# An antibody Fv against a Streptomyces cellulose-binding domain-containing protein

The site on this Streptomyces cellulose-binding domain-containing protein poses a mixed chemical problem. Its strands and adjoining loops present tryptophan rings among acidic, basic and small polar side chains. A binder must cover the rings while compensating nearby charges for the water they lose.

Target sequence: MVGLASPAEAATSATATYAKVSDWGTGFEGKWTVKNTGTTSLASWTVEWDFPSGTSVTSAWDADVTSSGTHWTAKNKSWNGTLAPGASVSFGFNGAGPGAPSGCKLNGGSCDGGSVPGDNPPSAPAVPYTHPPLP

Starting Fv: VH: QVQLQESGPGLVKPSETLSLTCTVSGGSMNPNIDYFTWIRQSPGKGLEWIGHILLPTVRPYNPSLKSRLTISIDTSKTQFSLKLSSVTAADTAIYYCVRHDRSRKEWIWGQGTMVTVSS VL: DIQMTQSPSSLSASVGDRVTITCQASQDIIDFLNWYQQKPGKAPKLLIYDASNLQTGVPSRFSGSGSGTDFTFTISSLQPEDIATYFCQHTYGNVGAFGGGTKVEIK

Folding the sequences together gives this model.
Amino acid sequence: MVGLASPAEAATSATATYAKVSDWGTGFEGKWTVKNTGTTSLASWTVEWDFPSGTSVTSAWDADVTSSGTHWTAKNKSWNGTLAPGASVSFGFNGAGPGAPSGCKLNGGSCDGGSVPGDNPPSAPAVPYTHPPLP
Amino acid sequence: QVQLQESGPGLVKPSETLSLTCTVSGGSMNPNIDYFTWIRQSPGKGLEWIGHILLPTVRPYNPSLKSRLTISIDTSKTQFSLKLSSVTAADTAIYYCVRHDRSRKEWIWGQGTMVTVSS
Amino acid sequence: DIQMTQSPSSLSASVGDRVTITCQASQDIIDFLNWYQQKPGKAPKLLIYDASNLQTGVPSRFSGSGSGTDFTFTISSLQPEDIATYFCQHTYGNVGAFGGGTKVEIK
């Protein structure tokens, strides 16, 4: 069945909002808050953002934070992914370096209250990995 | 189950150094995630944040106290401490140690220890 | 330094009354504000964190609201065991500051 799409996950309205909680010069504390502003449940959440080169997450809580280059991903824990309509969750981190998040995505959608998937976007199908040759 | 207990002299003479220790029991200390804080309370100033331990090496201090203040941590003893030099009667207060577990959203206070600065 | 102005400094109300306490920050602190209850001879106890989140084990008659510079703490139906002094505290930046407190008494 070539070209058949999987059923779409139910969508909702949601926001992901960043704040710098404190800054002590050699580091800072950041906090992301995810809020379900829609009428259907959010089953899980993934927040993505970019930091400028030289800025990083050094420790985190209440999310699983990973990176690839300057792109950062935070996924819900097993116990905090489901958000009923109107509910919020936050996670925090210690960071190092200058700069602030940009390019926010929430479940692959916008972070500013538009429609987002009700669950994390499925992973792309596995494809042959191609790696640029090293210099 | 985590508990905090302040210990140290209840009476300190003016111009001497006030030294307090907070012992954390019922759990480990991880300054990479949690804050460890000293707060005092006096009739004239109410609740006053003294300073805290953030990460192994970062010590944000109240600017009004920072010239006289040292806060330190010993994770192997599960203790953190306060030294305030050149004390005056204005330093008479109940001193609290506090742990802020940022993941569990818990603020755990010690019982407080009264310190009187008097000749 | 961010200053916290808390009002009223004291109030007296009957059991079952709705009680409202306010704090105003001298600059925008987003939602980084905690509310504490302190009974005589005891350490402060956290009731509300980050403006509106109820701490585990705290009765649902306690609530908080607000953002930016203006924050409100509410006891929806005052109980005899709620006699205490209540404090706000901002947690924005390196060193926090407390409001002056509100002593709550039963008529």

All structures, and all verdicts on whether a change helps binding, come from computation rather than measurement. Numbering is sequential along each chain. Binder residues are labelled VH or VL, and other residues belong to the target. Each step is built on and compared with the reference, the best design up to that point.

## The contacts at V21, W24 and E29

Predicted binding strength for the VL Y92I variant is about level with the reference. The CDR-L3 tyrosine only grazes target K20 and V21, whereas isoleucine packs against V21. Two branched hydrocarbons are a natural match, but the extra contact apparently adds little, and tyrosine stays.

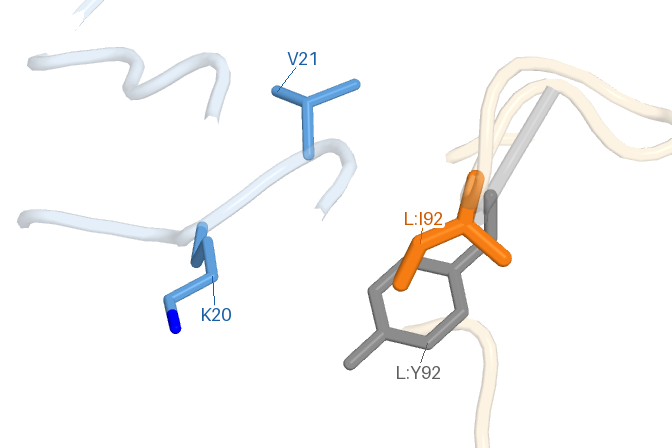
VL Y92I is shown near target K20 and V21, with the old side chain gray, the new one orange and target residues blue. In every panel, a dashed line is a polar contact in that particular model; the discussion ignores those that don't recur across predictions.

The next step, VH L54Y, is predicted to underperform the reference by a wide margin. This CDR-H2 leucine lies against W24, on a target loop, and with tyrosine the complex has no reliable modelled arrangement. The polar hydroxyl may lack room or a partner here, though there are no contacts to confirm that. Leucine is kept.

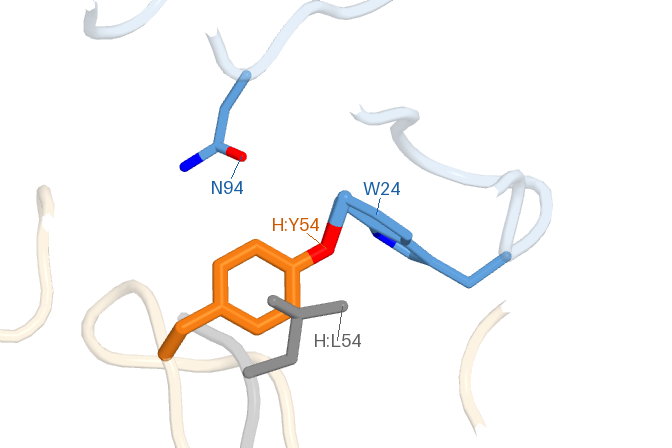
VH L54Y is shown with target W24 and N94.

With VH R102Q, the Fv is expected to bind far more weakly. The CDR-H3 arginine packs against E29 and W61, forms a salt bridge with E29 and hydrogen-bonds to target N94. Glutamine can hydrogen-bond but is shorter and uncharged, which may explain why no dependable pose emerges. The change is dropped.

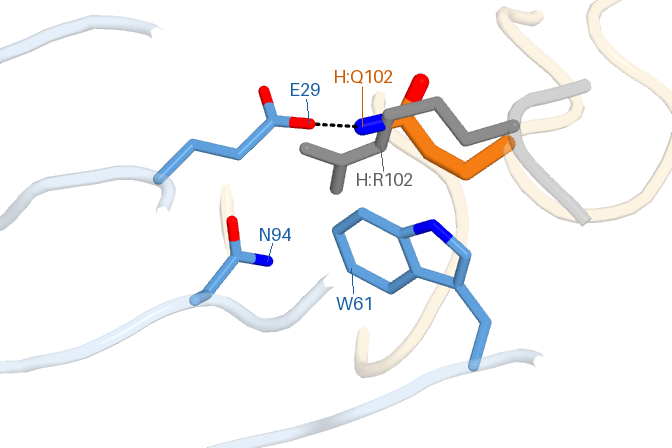
VH R102Q is shown with target E29, W61 and N94.

## The light chain along A19, V21 and K31

As a result of VL Y92H, predicted affinity increases. Where tyrosine brushes K20 and V21, the smaller histidine ring hydrogen-bonds to the V21 backbone, which VL G93 also engages. Since isoleucine's packing makes little difference, this position seems to reward a well-placed polar atom more than added hydrophobic contact. This variant becomes the reference.

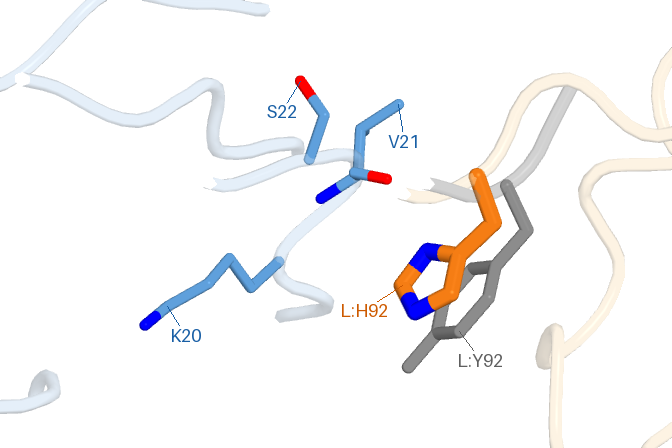
VL Y92H is shown with target K20, V21 and S22.

Combining VL I30V with VL D50H greatly weakens modelled binding. In the reference, VL I30 in CDR-L1 rests on A19, and VL D50 in CDR-L2 forms a salt bridge with target K31. Valine shortens the first side chain, and histidine removes the negative charge from the second. Losing the charge pair is a plausible cause, but the variant cannot be placed with confidence and neither change is tested alone. Both are discarded.

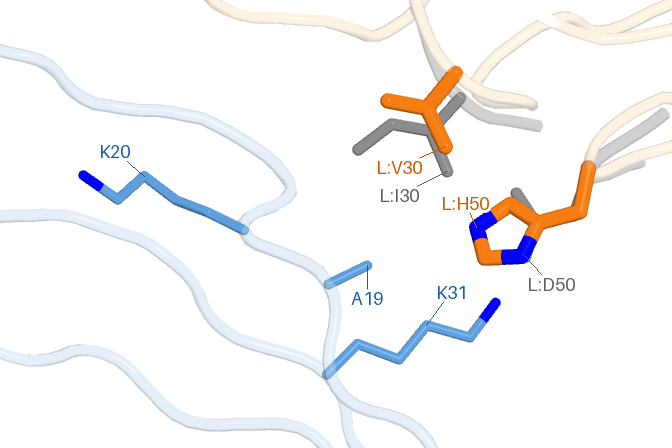
VL D50H and VL I30V are laid onto the earlier design's pose, near target A19, K20 and K31.

## The heavy chain around W24, W61 and D62

Binding for the VH L54N and VH S103D pair is predicted to be weaker than for the reference. Asparagine trades leucine's packing on W24 for glancing contact with W24 and target N94. In CDR-H3, serine packs on W61 and hydrogen-bonds to D62, while aspartate only skims A60, W61, D62 and W79. The pose shifts, and VH R102 loses its packing on E29 and its hydrogen bond to target N94.

Either change could be responsible: an amide is a poor cover for a tryptophan, and a carboxylate beside D62 invites repulsion. Neither is carried forward.

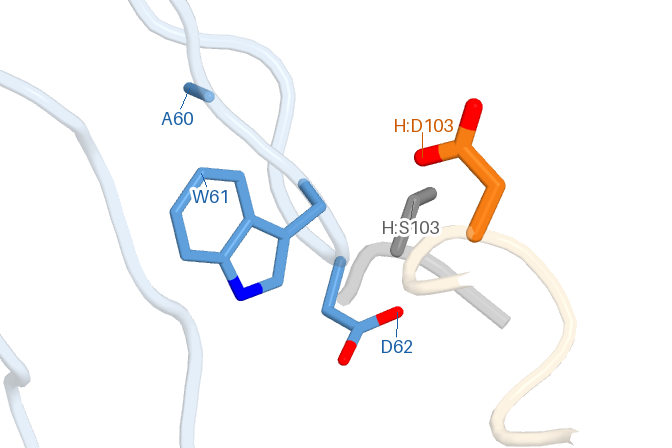
VH S103D is shown near target A60, W61 and D62, with the old binder laid onto the new pose.

The Fv carrying VH R102W and VL T91F falls far short of the reference in predicted binding. Tryptophan cannot reproduce arginine's salt bridge to E29, and phenylalanine adds bulk in CDR-L3 where threonine hardly reaches V21. No trustworthy pose results. Losing the arginine could suffice, given the glutamine result, so this step says little about VL F91. The reference stands.

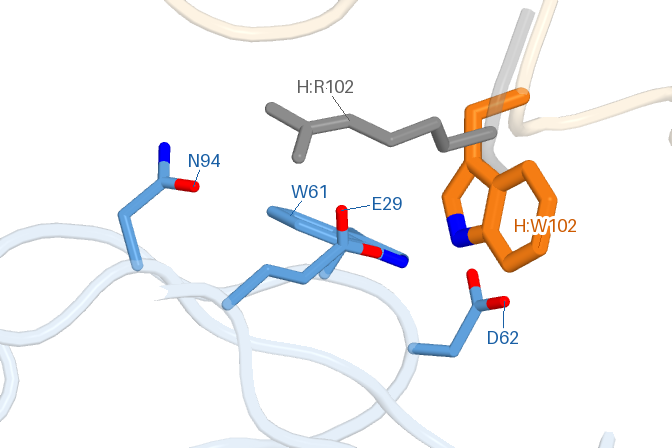
VH R102W is laid onto the earlier design's pose, near target E29, W61, D62 and N94.

With VH S102 introduced by the single change VH R102S, computed binding is much weaker. Serine has neither the length to span E29, W61 and target N94 nor a charge to pair with E29, and the pose is again unresolved. Amide, aromatic and small replacements all fare badly, suggesting that arginine's reach and charge anchor the interface. It stays.

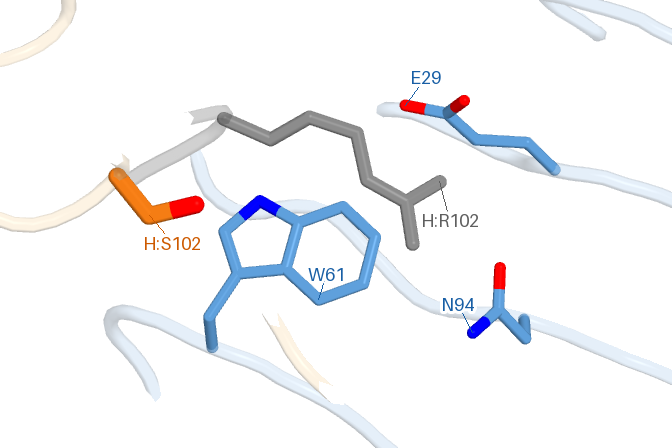
VH R102S is laid onto the earlier design's pose, near target E29, W61 and N94.

## CDR-H1 and CDR-H2

VH P31L raises predicted affinity. Neither residue makes a lasting contact with the target, but neighbouring VH N32 exchanges its backbone hydrogen bond to S59 for packing against that residue. Removing proline's backbone constraint may let CDR-H1 settle differently, although the contacts alone do not explain the gain. Leucine joins the reference.

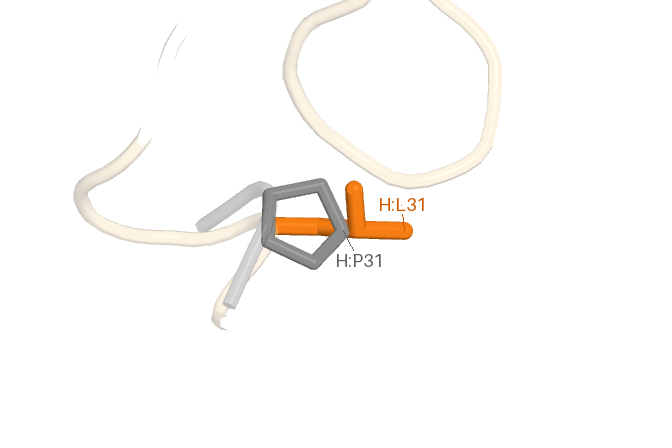
VH P31L is shown with no target residue close enough to be drawn.

Together, VH D34L and VH L54F strengthen modelled binding. VH position 34 has no persistent target contact before or after. Phenylalanine preserves leucine's packing on W24, and adjacent VH L55 gains packing on target N94. A nonpolar ring suits an indole, and the contrast with tyrosine is consistent with an unwelcome hydroxyl, although the background differs. The gain could also come from removing the aspartate's charge in CDR-H1, so the credit is shared and both changes are kept.

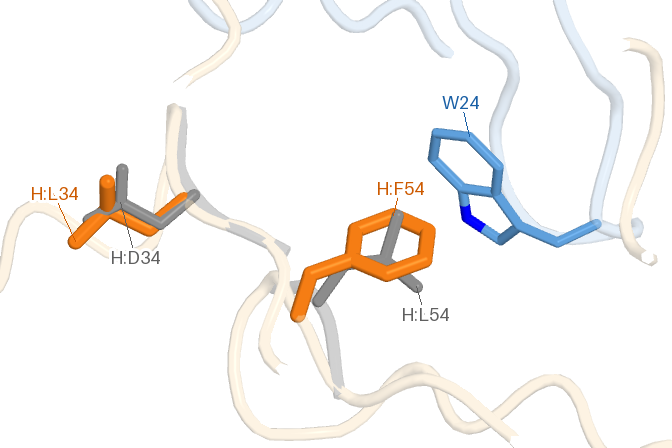
VH L54F and VH D34L are shown with target W24.

## Both chains around E29

The VL F32Y variant is predicted to bind less strongly than the reference. The CDR-L1 phenylalanine packs on A19, V21 and K31. Tyrosine keeps V21 and K31, leaves A19, and both packs against and hydrogen-bonds to E29. The pose moves, adding VL I30 packing on K31 and a hydrogen bond from VL N94 to E29.

Across the interface, VH N32 loses its packing on S59 and its backbone bond to target N94, and VH I33 comes off W61. The new light-chain contacts seem to cost more on the heavy-chain side than they return, so phenylalanine stays.

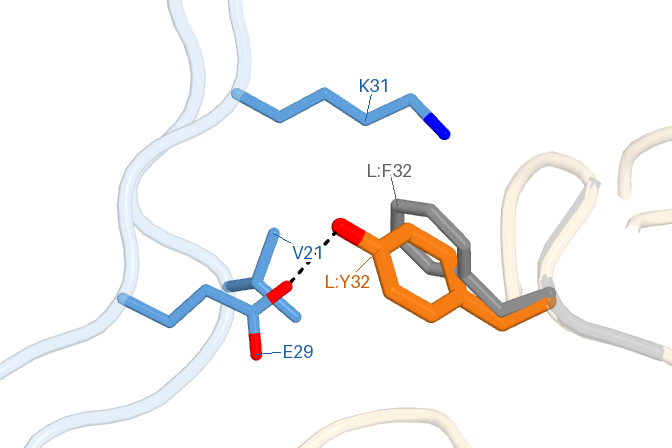
VL F32Y is shown with target V21, E29 and K31, with the old binder laid onto the new pose.

Carrying VH Y35K and VH R59K, the Fv outperforms the reference in predicted binding. In CDR-H1, tyrosine's hydrogen bond to E29 becomes a lysine salt bridge, giving that carboxylate a positive partner alongside VH R102. VH position 59, in CDR-H2, makes no sustained target contact with either side chain. The salt bridge is the likelier explanation, but it is not isolated, and both lysines enter the reference.

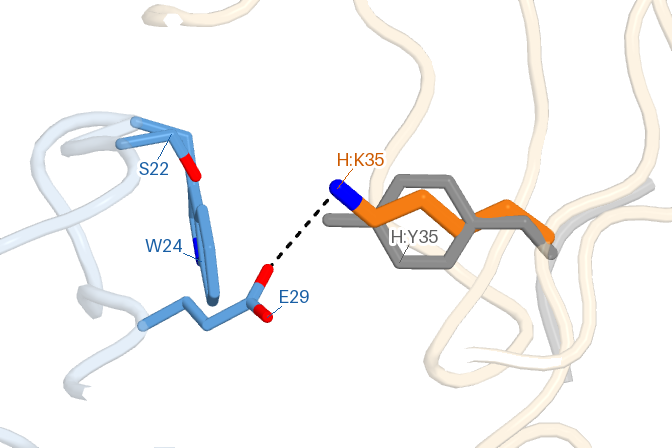
VH Y35K is shown with target S22, W24 and E29.

## The contacts at D62 and target N94

With VH S103N, the Fv is expected to bind far more weakly. Asparagine still packs on W61 but loses serine's hydrogen bond to D62. VH R102 stops packing on E29 and VL H92 loses its bond to the V21 backbone, and a new salt bridge from VL D31 to target K31 evidently does not compensate. Aspartate also lacks the D62 bond, so the position appears to need serine's compact hydroxyl. Serine is retained.

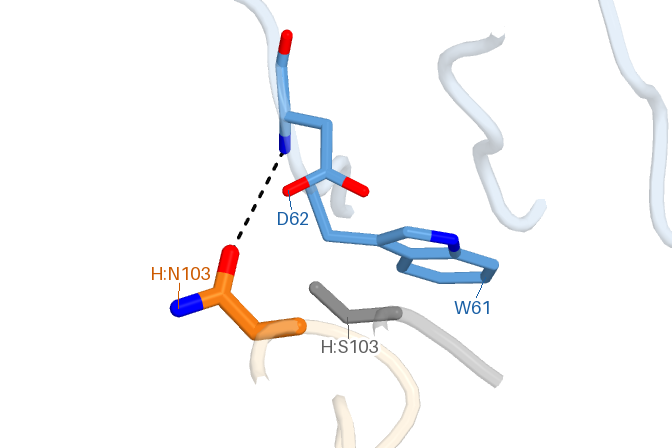
VH S103N is shown with target W61 and D62.

VH N32G lowers predicted affinity. The hydrogen bond to target N94 survives, as it uses the binder's backbone, but VH L55 no longer packs on that residue. Glycine may loosen CDR-H1 and disturb the adjacent loop, an explanation the contacts do not establish. The change is not kept.

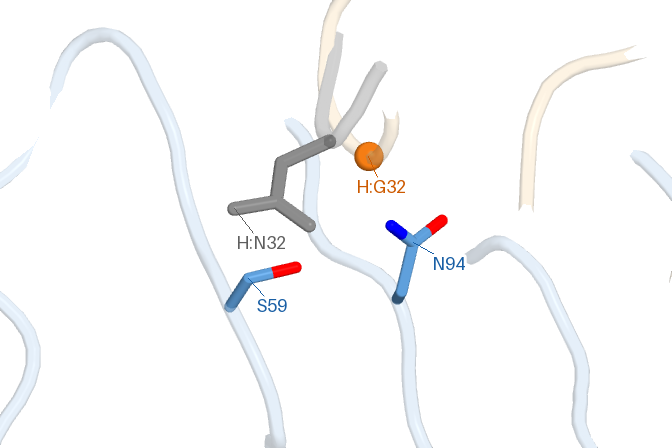
VH N32G is shown with target S59 and N94.

## The resulting design

The best design carries VH P31L, D34L, Y35K, L54F and R59K with VL Y92H. It is predicted to bind far better than the starting Fv, with a confidently modelled interface.

Final Fv: VH: QVQLQESGPGLVKPSETLSLTCTVSGGSMNLNILKFTWIRQSPGKGLEWIGHIFLPTVKPYNPSLKSRLTISIDTSKTQFSLKLSSVTAADTAIYYCVRHDRSRKEWIWGQGTMVTVSS VL: DIQMTQSPSSLSASVGDRVTITCQASQDIIDFLNWYQQKPGKAPKLLIYDASNLQTGVPSRFSGSGSGTDFTFTISSLQPEDIATYFCQHTHGNVGAFGGGTKVEIK

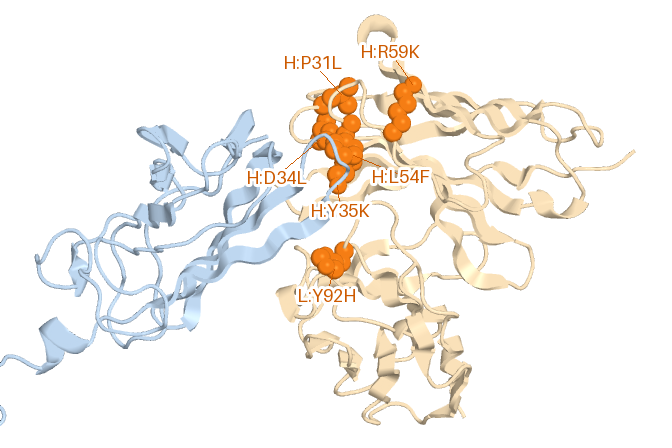
The whole final complex is shown with the target pale blue, the binder pale orange and the side chains that differ from the start as orange spheres.

## What this target wants

The predictions favor positive charge around E29, above all from VH R102, which also reaches W61 and target N94, and probably from VH K35 too. They favor nonpolar cover for the tryptophans: VH F54, L55 and V58 on W24, and VH I33 on W61. Small VH S103 bridges W61 and D62, and asparagine is preferred to glycine at VH position 32.

On the light chain, the favored arrangement has VL F32 across A19, V21 and K31, acidic VL D50 opposite K31, and VL H92 and G93 hydrogen-bonded to the V21 backbone. VL N94 packs on W24 and bonds to the D23 backbone.

The predictions argue against replacing VH R102, enlarging VH S103, or putting tyrosine at VH position 54 or VL position 32. Paired changes also suggest caution about asparagine at VH position 54 and about removing the VL D50 charge. A new contact is favored only if the rest of the interface can accommodate it.